A nanobody against S-adenosylmethionine decarboxylase proenzyme

A leucine sits between an arginine and an isoleucine on a helix of our target, offering an oily side chain for a binder to cover. The target is S-adenosylmethionine decarboxylase proenzyme from a marine sediment metagenome, possibly just one domain of it. Every structure here is computed, and every effect reflects how a model rates the interface rather than a measurement.

Target sequence: MAILIIGGKARRNKEVLHDHDVLREWMPELCRLIGMKPVGDVHIQPYGHWEGGAPSAVQFVEESAILIHTYPERDYIEFVLHSCKAIPGEGPEGGPVTDAIVAQLALDVRERHYLGSFNWRTLSQ

Starting nanobody: QVQLVETGGGLVQPGGSLRLSCTASGFTLDNYILTWYRQAPGKQRELVAVINTKYDATNYTDSVRGRFTISRDNTKNMVYLQMNSLKPEDTAVYYCNVASNNSWGQGTQVTVSS

Predicted complex (target, then binder):
């Protein structure tokens, strides 16, 4: 099991940050790019307390989910990728999935957190 | 055991074209993230293009967008990087990589010079 969190400023394709129809079409394509098959529709929840109704979105994939939170007023986006398996090639220092996400938005990465190969049964130690 | 071999590099004039090939052996390219990277002398390795081989979904770094095309030949277990409108700034050693294997070959040299 792995979790990848990426936060950064988008420099391209900024419509994704605020246009719900663009985001709804884009999330399944992002899933395919990173090798995760989208399952069902993307669910978008607008944030009522953010100006412009910033989208919070989830796309289920096989055995996992991808979450996105946007802050359009800051050109900022956060990704949370949960996978039941290792994310191929990803590690503490980066990887191809991070690189692909960065390329989608020409992302200026501000935060990246990777938690890999974790078994929740060992957390009770 | 994955092997990836890059071919197709060479010397080319500015404005010219080259096609790089990444040939996989020991496995079939059926559900992998394959990335072309490049490294110029004295610089860090940088992403150039990425393809998911199951869905043929692609993306590119800004400096090559519109000039380079990554593609796959389903019948040959190969991924290509078509490089058009080459510039001196594209001079580098080009590497292909498959994420799950974290394997790097020796790369192929591309030199763009008049």
């Amino acid at each position: 099991m792995a979790i990848l969190i990426i936060g950064g400023k988008a420099r391209r394709n900024k419509e994704v940050l605020h246009d719900h129809d663009v985001l709804r079409e884009w999330m399944p394509e992002l899933c395919r790019l990173i090798g995760m098959k989208p399952v069902g529709d993307v669910h978008i929840q607008p944030y009522g307390h953010w100006e412009g109704g910033a989208p919070s979105a989830v796309q289920f994939v096989e055995e996992s989910a991808i979450l996105i939170h946007t802050y359009p007023e800051r050109d900022y986006i956060e990704f949370v990728l949960h996978s039941c398996k290792a994310i191929p090639g990803e590690g503490p220092e980066g990887g191809p999935v991070t690189d692909a996400i960065v390329a989608q938005l020409a992302l200026d990465v501000r935060e990246r957190h990777y938690l890999g190969s974790f078994n929740w049964r060992t957390l009770s130690q | 055991q994955v092997q990836l071999v890059e071919t197709g590099g060479g010397l080319v004039q500015p404005g010219g074209s080259l096609r790089l090939s990444c040939t996989a052996s020991g496995f079939t390219l059926d559900n992998y993230i394959l990335t072309w990277y490049r490294q110029a002398p004295g610089k860090q390795r940088e992403l150039v293009a990425v393809i998911n081989t199951k869905y043929d979904a692609t993306n590119y770094t800004d400096s090559v967008r519109g000039r380079f095309t990554i593609s796959r030949d389903n019948t040959k277990n190969m991924v290509y990087l078509q490089m058009n409108s080459l510039k001196p700034e594209d001079t580098a050693v080009y590497y292909c990589n498959v994420a799950s294997n974290n394997s790097w070959g020796q790369g192929t040299q591309v030199t763009v010079s008049s």

Numbering is sequential along each chain rather than by an antibody scheme. The leucine is target L33, and the nanobody's CDR2 lies against it and R32. CDR1 reaches target I34, CDR3 meets target P88, G89 and P96, and the framework contacts target D99 and R12. Each mutant is compared with the parent sequence, the best design so far.

1. What does N52V do in CDR2, where the asparagine rests against target R32 and L33? The mutant comes out far behind in the prediction, and the model cannot place it reliably. Valine would seem to suit a leucine, but it probably lacks the shape or polar amide this spot needs.

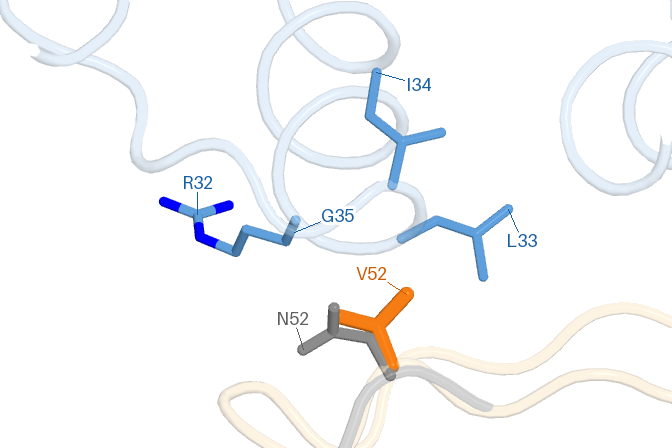
N52V overlaid on the parent pose near target R32, L33, I34 and G35, with the old side chain gray, the new one orange and the target blue. In every panel, a dashed line is a polar contact in that particular model; the text counts only contacts that most of the models share.

2. How do I33F and S100K fare, given that binder I33 in CDR1 touches target I34 and binder S100 in CDR3 touches target P88? The pair is predicted to bind more weakly, with no dependable pose. The ring may crowd the helix, or the long, charged lysine may suit the proline poorly.

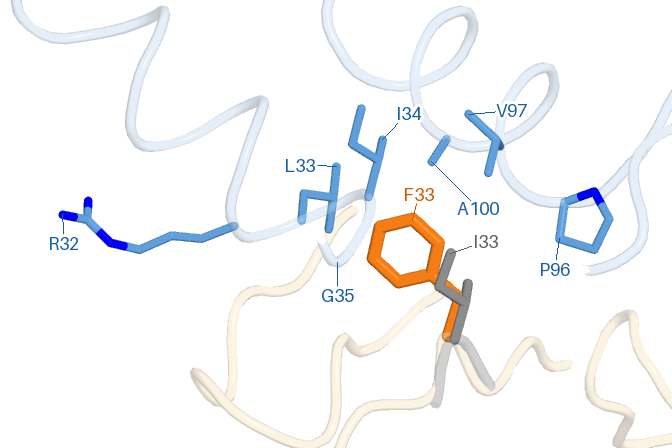
I33F overlaid on the parent pose, with target R32 to G35, P96, V97 and A100.

3. What about Y55T with N97T? Binder Y55 in CDR2 lies against target R32 and K37, while N97 in CDR3 only grazes target P96. This mutant is much less likely to bind, by the model, and its placement is uncertain. Threonine may be too short to replace a ring lying along basic side chains, though either change could be responsible.

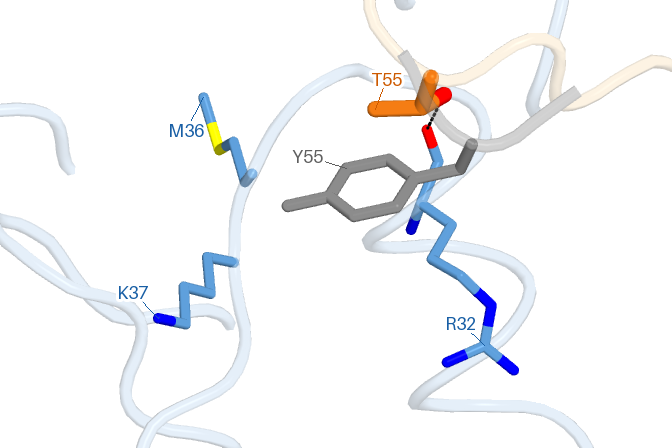
Y55T beside target R32, M36 and K37.

4. What follows from A57W, at a CDR2 alanine that touches target R32 and L33? We expect a weaker binder, and no clear pose emerges. Tryptophan probably needs more room than the helix leaves.

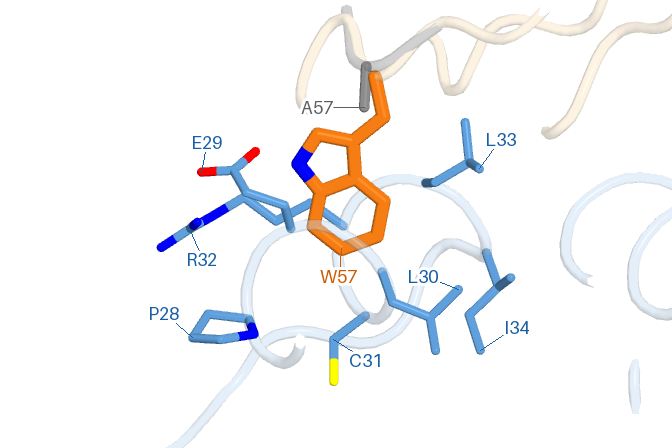
A57W overlaid on the parent pose, with target P28 to I34.

5. Where does I33L take us, moving a branch on the side chain that touches target I34? It comes out ahead in the prediction and becomes the parent sequence. The leucine now meets target P96 and V97, although binder Y55 lets go of target K37 and binder A99 of target P96. Leucine's shape seems better matched to this nonpolar patch.

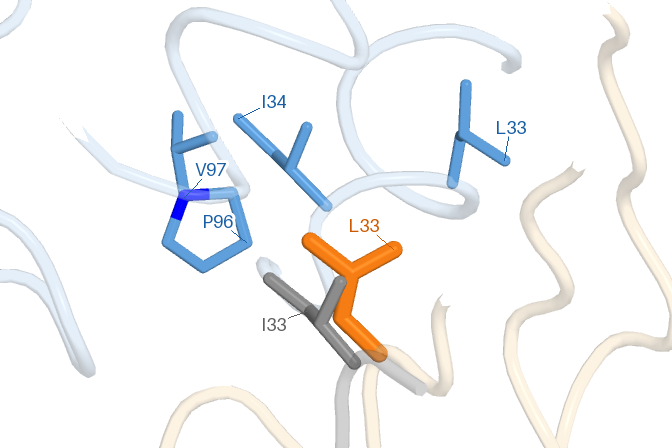
I33L with target L33, I34, P96 and V97.

6. What happens with L33R and A57V, when binder L33 contacts target P96 and V97 and binder A57 contacts target L33? Predicted binding is far weaker, and the model settles on no arrangement. A charge pushed into a nonpolar patch is the likelier cause, though the changes come together.

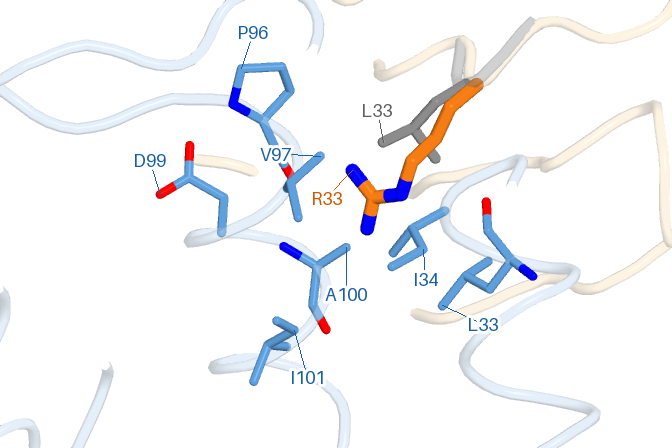
L33R overlaid on the parent pose, with target L33, I34, P96, V97 and D99 to I101.

7. How does Y55R behave, replacing the ring that lies on target R32? It falls far behind in the prediction, without a trustworthy pose. Arginine brings positive charge near target R32 and K37, and, like the earlier threonine, it gives up the aromatic face.

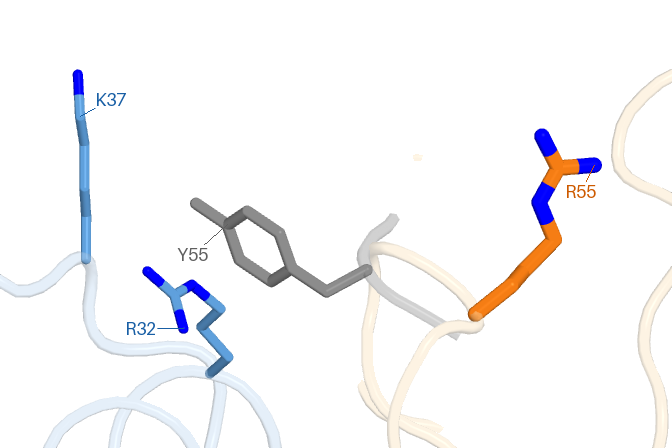
Y55R overlaid on the parent pose, with target R32 and K37.

8. What of L33F with A57L, at the binder positions touching target P96 and V97 and target L33, respectively? By the model, binding is less likely and the docking is unresolved. Both side chains grow, so crowding at either is plausible.

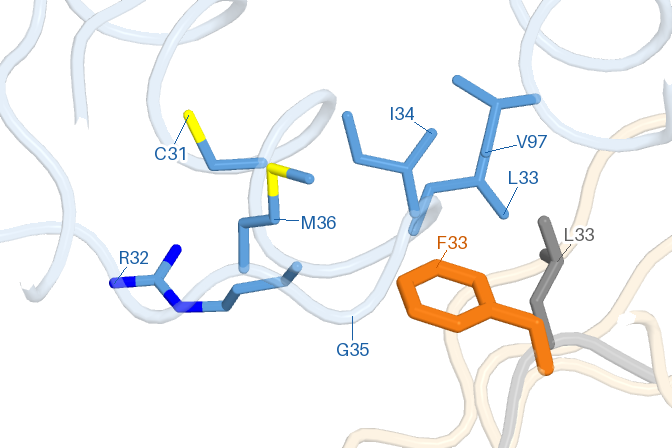
L33F overlaid on the parent pose, with target C31 to M36 and V97.

9. What do N31D and N52D bring? Binder N31 in CDR1 brushes target G35, while N52 touches target R32 and L33 and now hydrogen-bonds to the R32 backbone. The mutant is expected to be a much weaker binder, with no reliable pose. Aspartate, like valine, cannot donate a side-chain hydrogen bond, which makes N52D the main suspect.

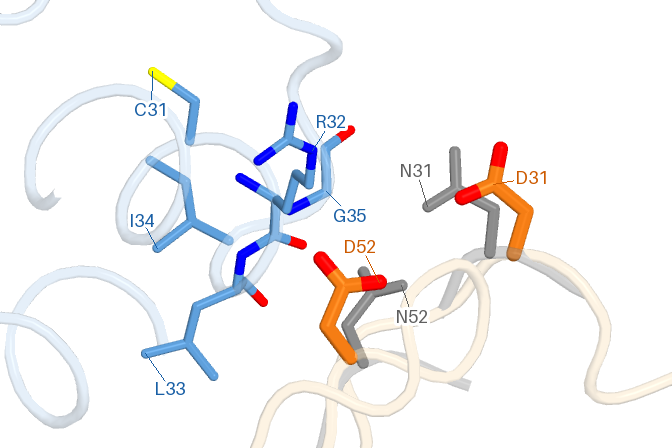
N52D and N31D overlaid on the parent pose, with target C31 to G35.

10. What does L29I do, at a CDR1 position with no lasting target contact? It is predicted to bind more tightly, and is kept. The isoleucine also stays off the target. Elsewhere, binder N59 gains contact with target L33 and binder R65 hydrogen-bonds to the backbone of target A103, while N52 loses its hold on R32. The effect appears indirect, perhaps through the loop's shape.

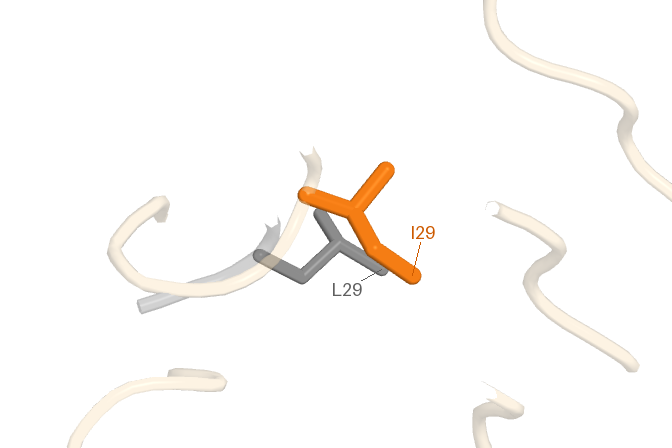
L29I, with no target residue near enough to draw.

11. How do N31D and A57V work together, with binder N31 now clear of the target and A57 against target L33? The pair comes out ahead in the prediction, and both changes carry forward. D31 stays clear, V57 touches the leucine, and N52 regains its hydrogen bond to the R32 backbone. Valine may fill the space snugly, but credit cannot be divided. The result also points to L33R and N52D as the trouble in the earlier pairings.

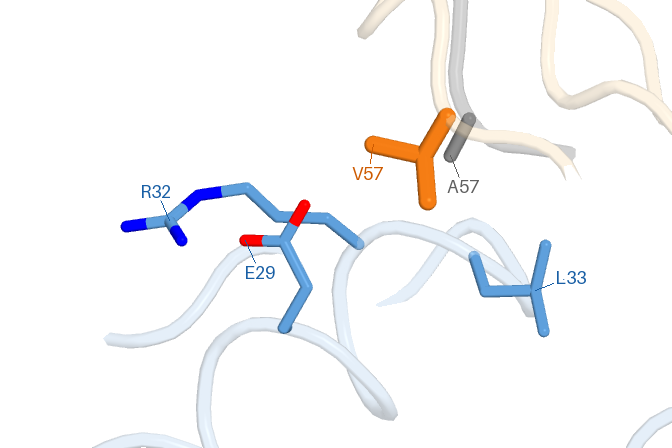
A57V with target E29, R32 and L33.

12. What comes of K54G and S100D, where binder K54 in CDR2 makes no steady contact and S100 skims target G89? The model finds this mutant more likely to bind, so it becomes the parent sequence. G54 remains off the target, while D100 rests against target P88. That contact may help, as may a freer CDR2 turn with less positive charge near the target's basic residues.

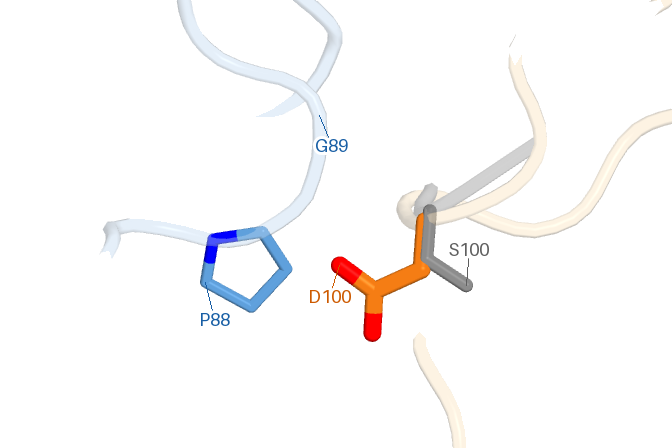
S100D with target P88 and G89.

13. How does V57Y fare, in place of the valine against target L33? It is predicted to bind much more weakly. The tyrosine reaches target E29, R32 and L33, binder L33 picks up target P88, and Y55 gains target G35 and a hydrogen bond to the K37 backbone. However, N52 loses its hydrogen bond, and both N52 and N59 leave target L33. The ring seems to displace its neighbors, so new contacts need not mean a better fit.

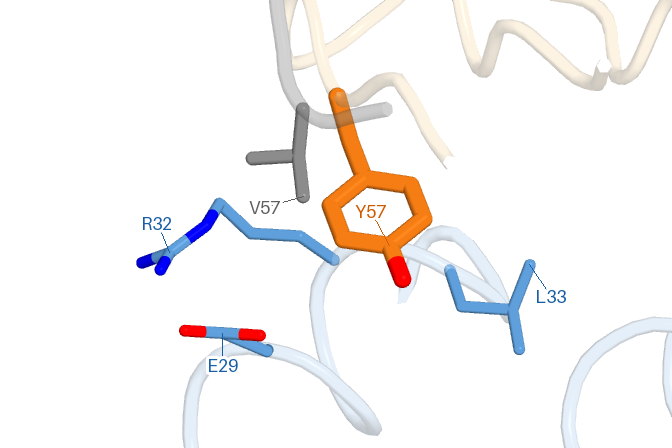
V57Y with target E29, R32 and L33.

14. What about D30N with D100S, when binder D30 in CDR1 has no steady contact and D100 touches target P88? We expect a weaker binder. N30 stays off the target and S100 only grazes P88. Binder N59 trades target L33 for a hydrogen bond to the A103 backbone, while V50 gains target L33 and N52 gains R32. The looser P88 contact may matter, as may losing negative charge at either position.

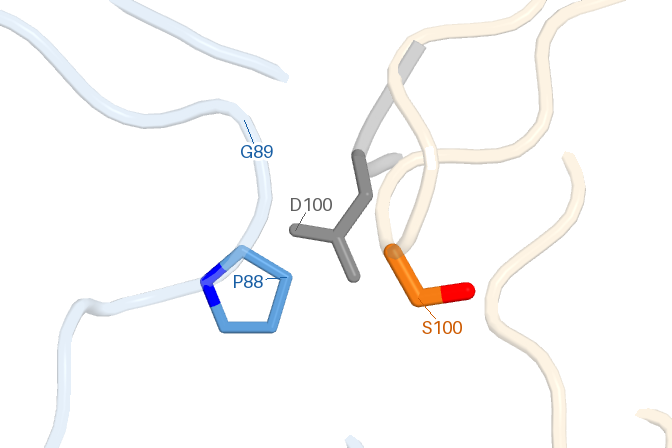
D100S with target P88 and G89.

15. What do L33Y and N52W do, where binder L33 touches target P96, and N52 touches target L33 and bonds to the R32 backbone? They land far behind in the prediction, with no convincing pose. Either ring could be too bulky, and the asparagine's amide is gone again.

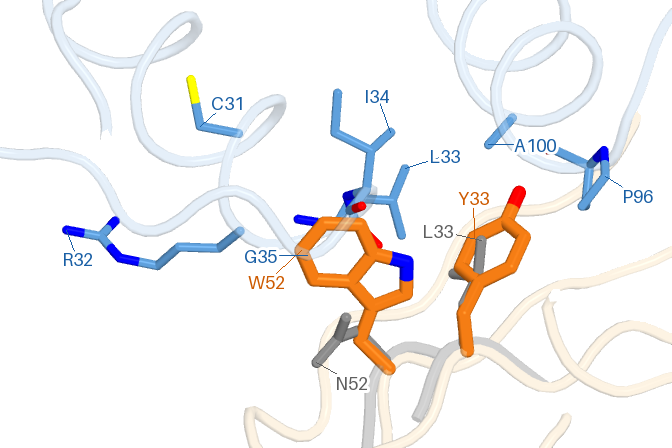
N52W and L33Y overlaid on the parent pose, with target C31 to G35, P96 and A100.

16. What is the effect of T58D, at a CDR2 threonine that only brushes target L33? Binding becomes far less likely, by the model, which cannot position the nanobody with confidence. So light a contact does not explain this, though aspartate may unsettle the strand carrying V57 and N59.

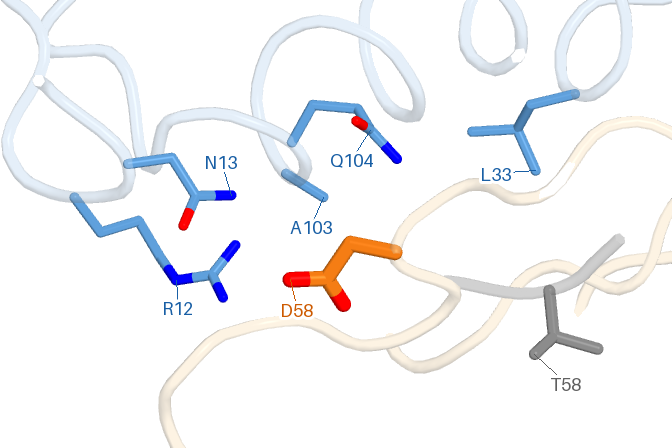
T58D overlaid on the parent pose, with target R12, N13, L33, A103 and Q104.

The best design is mutant 12, which carries L29I, N31D, I33L, K54G, A57V and S100D. It comes out far ahead of the start in the prediction, with a confidently modelled interface.

Final nanobody: QVQLVETGGGLVQPGGSLRLSCTASGFTIDDYLLTWYRQAPGKQRELVAVINTGYDVTNYTDSVRGRFTISRDNTKNMVYLQMNSLKPEDTAVYYCNVADNNSWGQGTQVTVSS

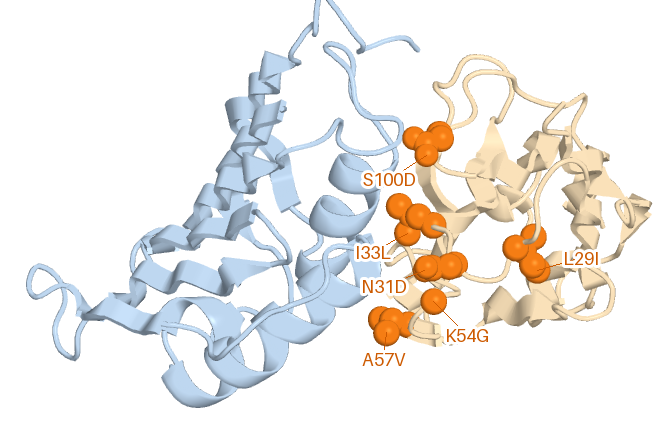
The final complex, with the target pale blue, the binder pale orange and side chains that differ from the start as orange spheres.

What does this target want? The predictions favor modest side chains around target L33: binder N59, a small nonpolar V57, and N52 with its hydrogen bond to the R32 backbone. They favor aromatic Y55 against target R32 and K37, binder L33 against target P96, and binder D100 by target P88, though that aspartate is never tested alone. Binder A99 also covers both prolines and pairs with the G89 backbone. In the framework, Y37 and L47 hold target D99, D62 forms a salt bridge with target R12, and R65 bonds to the A103 backbone, but none of these is varied.

The predictions disfavor large rings at binder position 57, valine at 52, arginine at 55 and aspartate at 58. Paired changes also warn against rings or positive charge at binder position 33, and against aspartate or tryptophan at 52.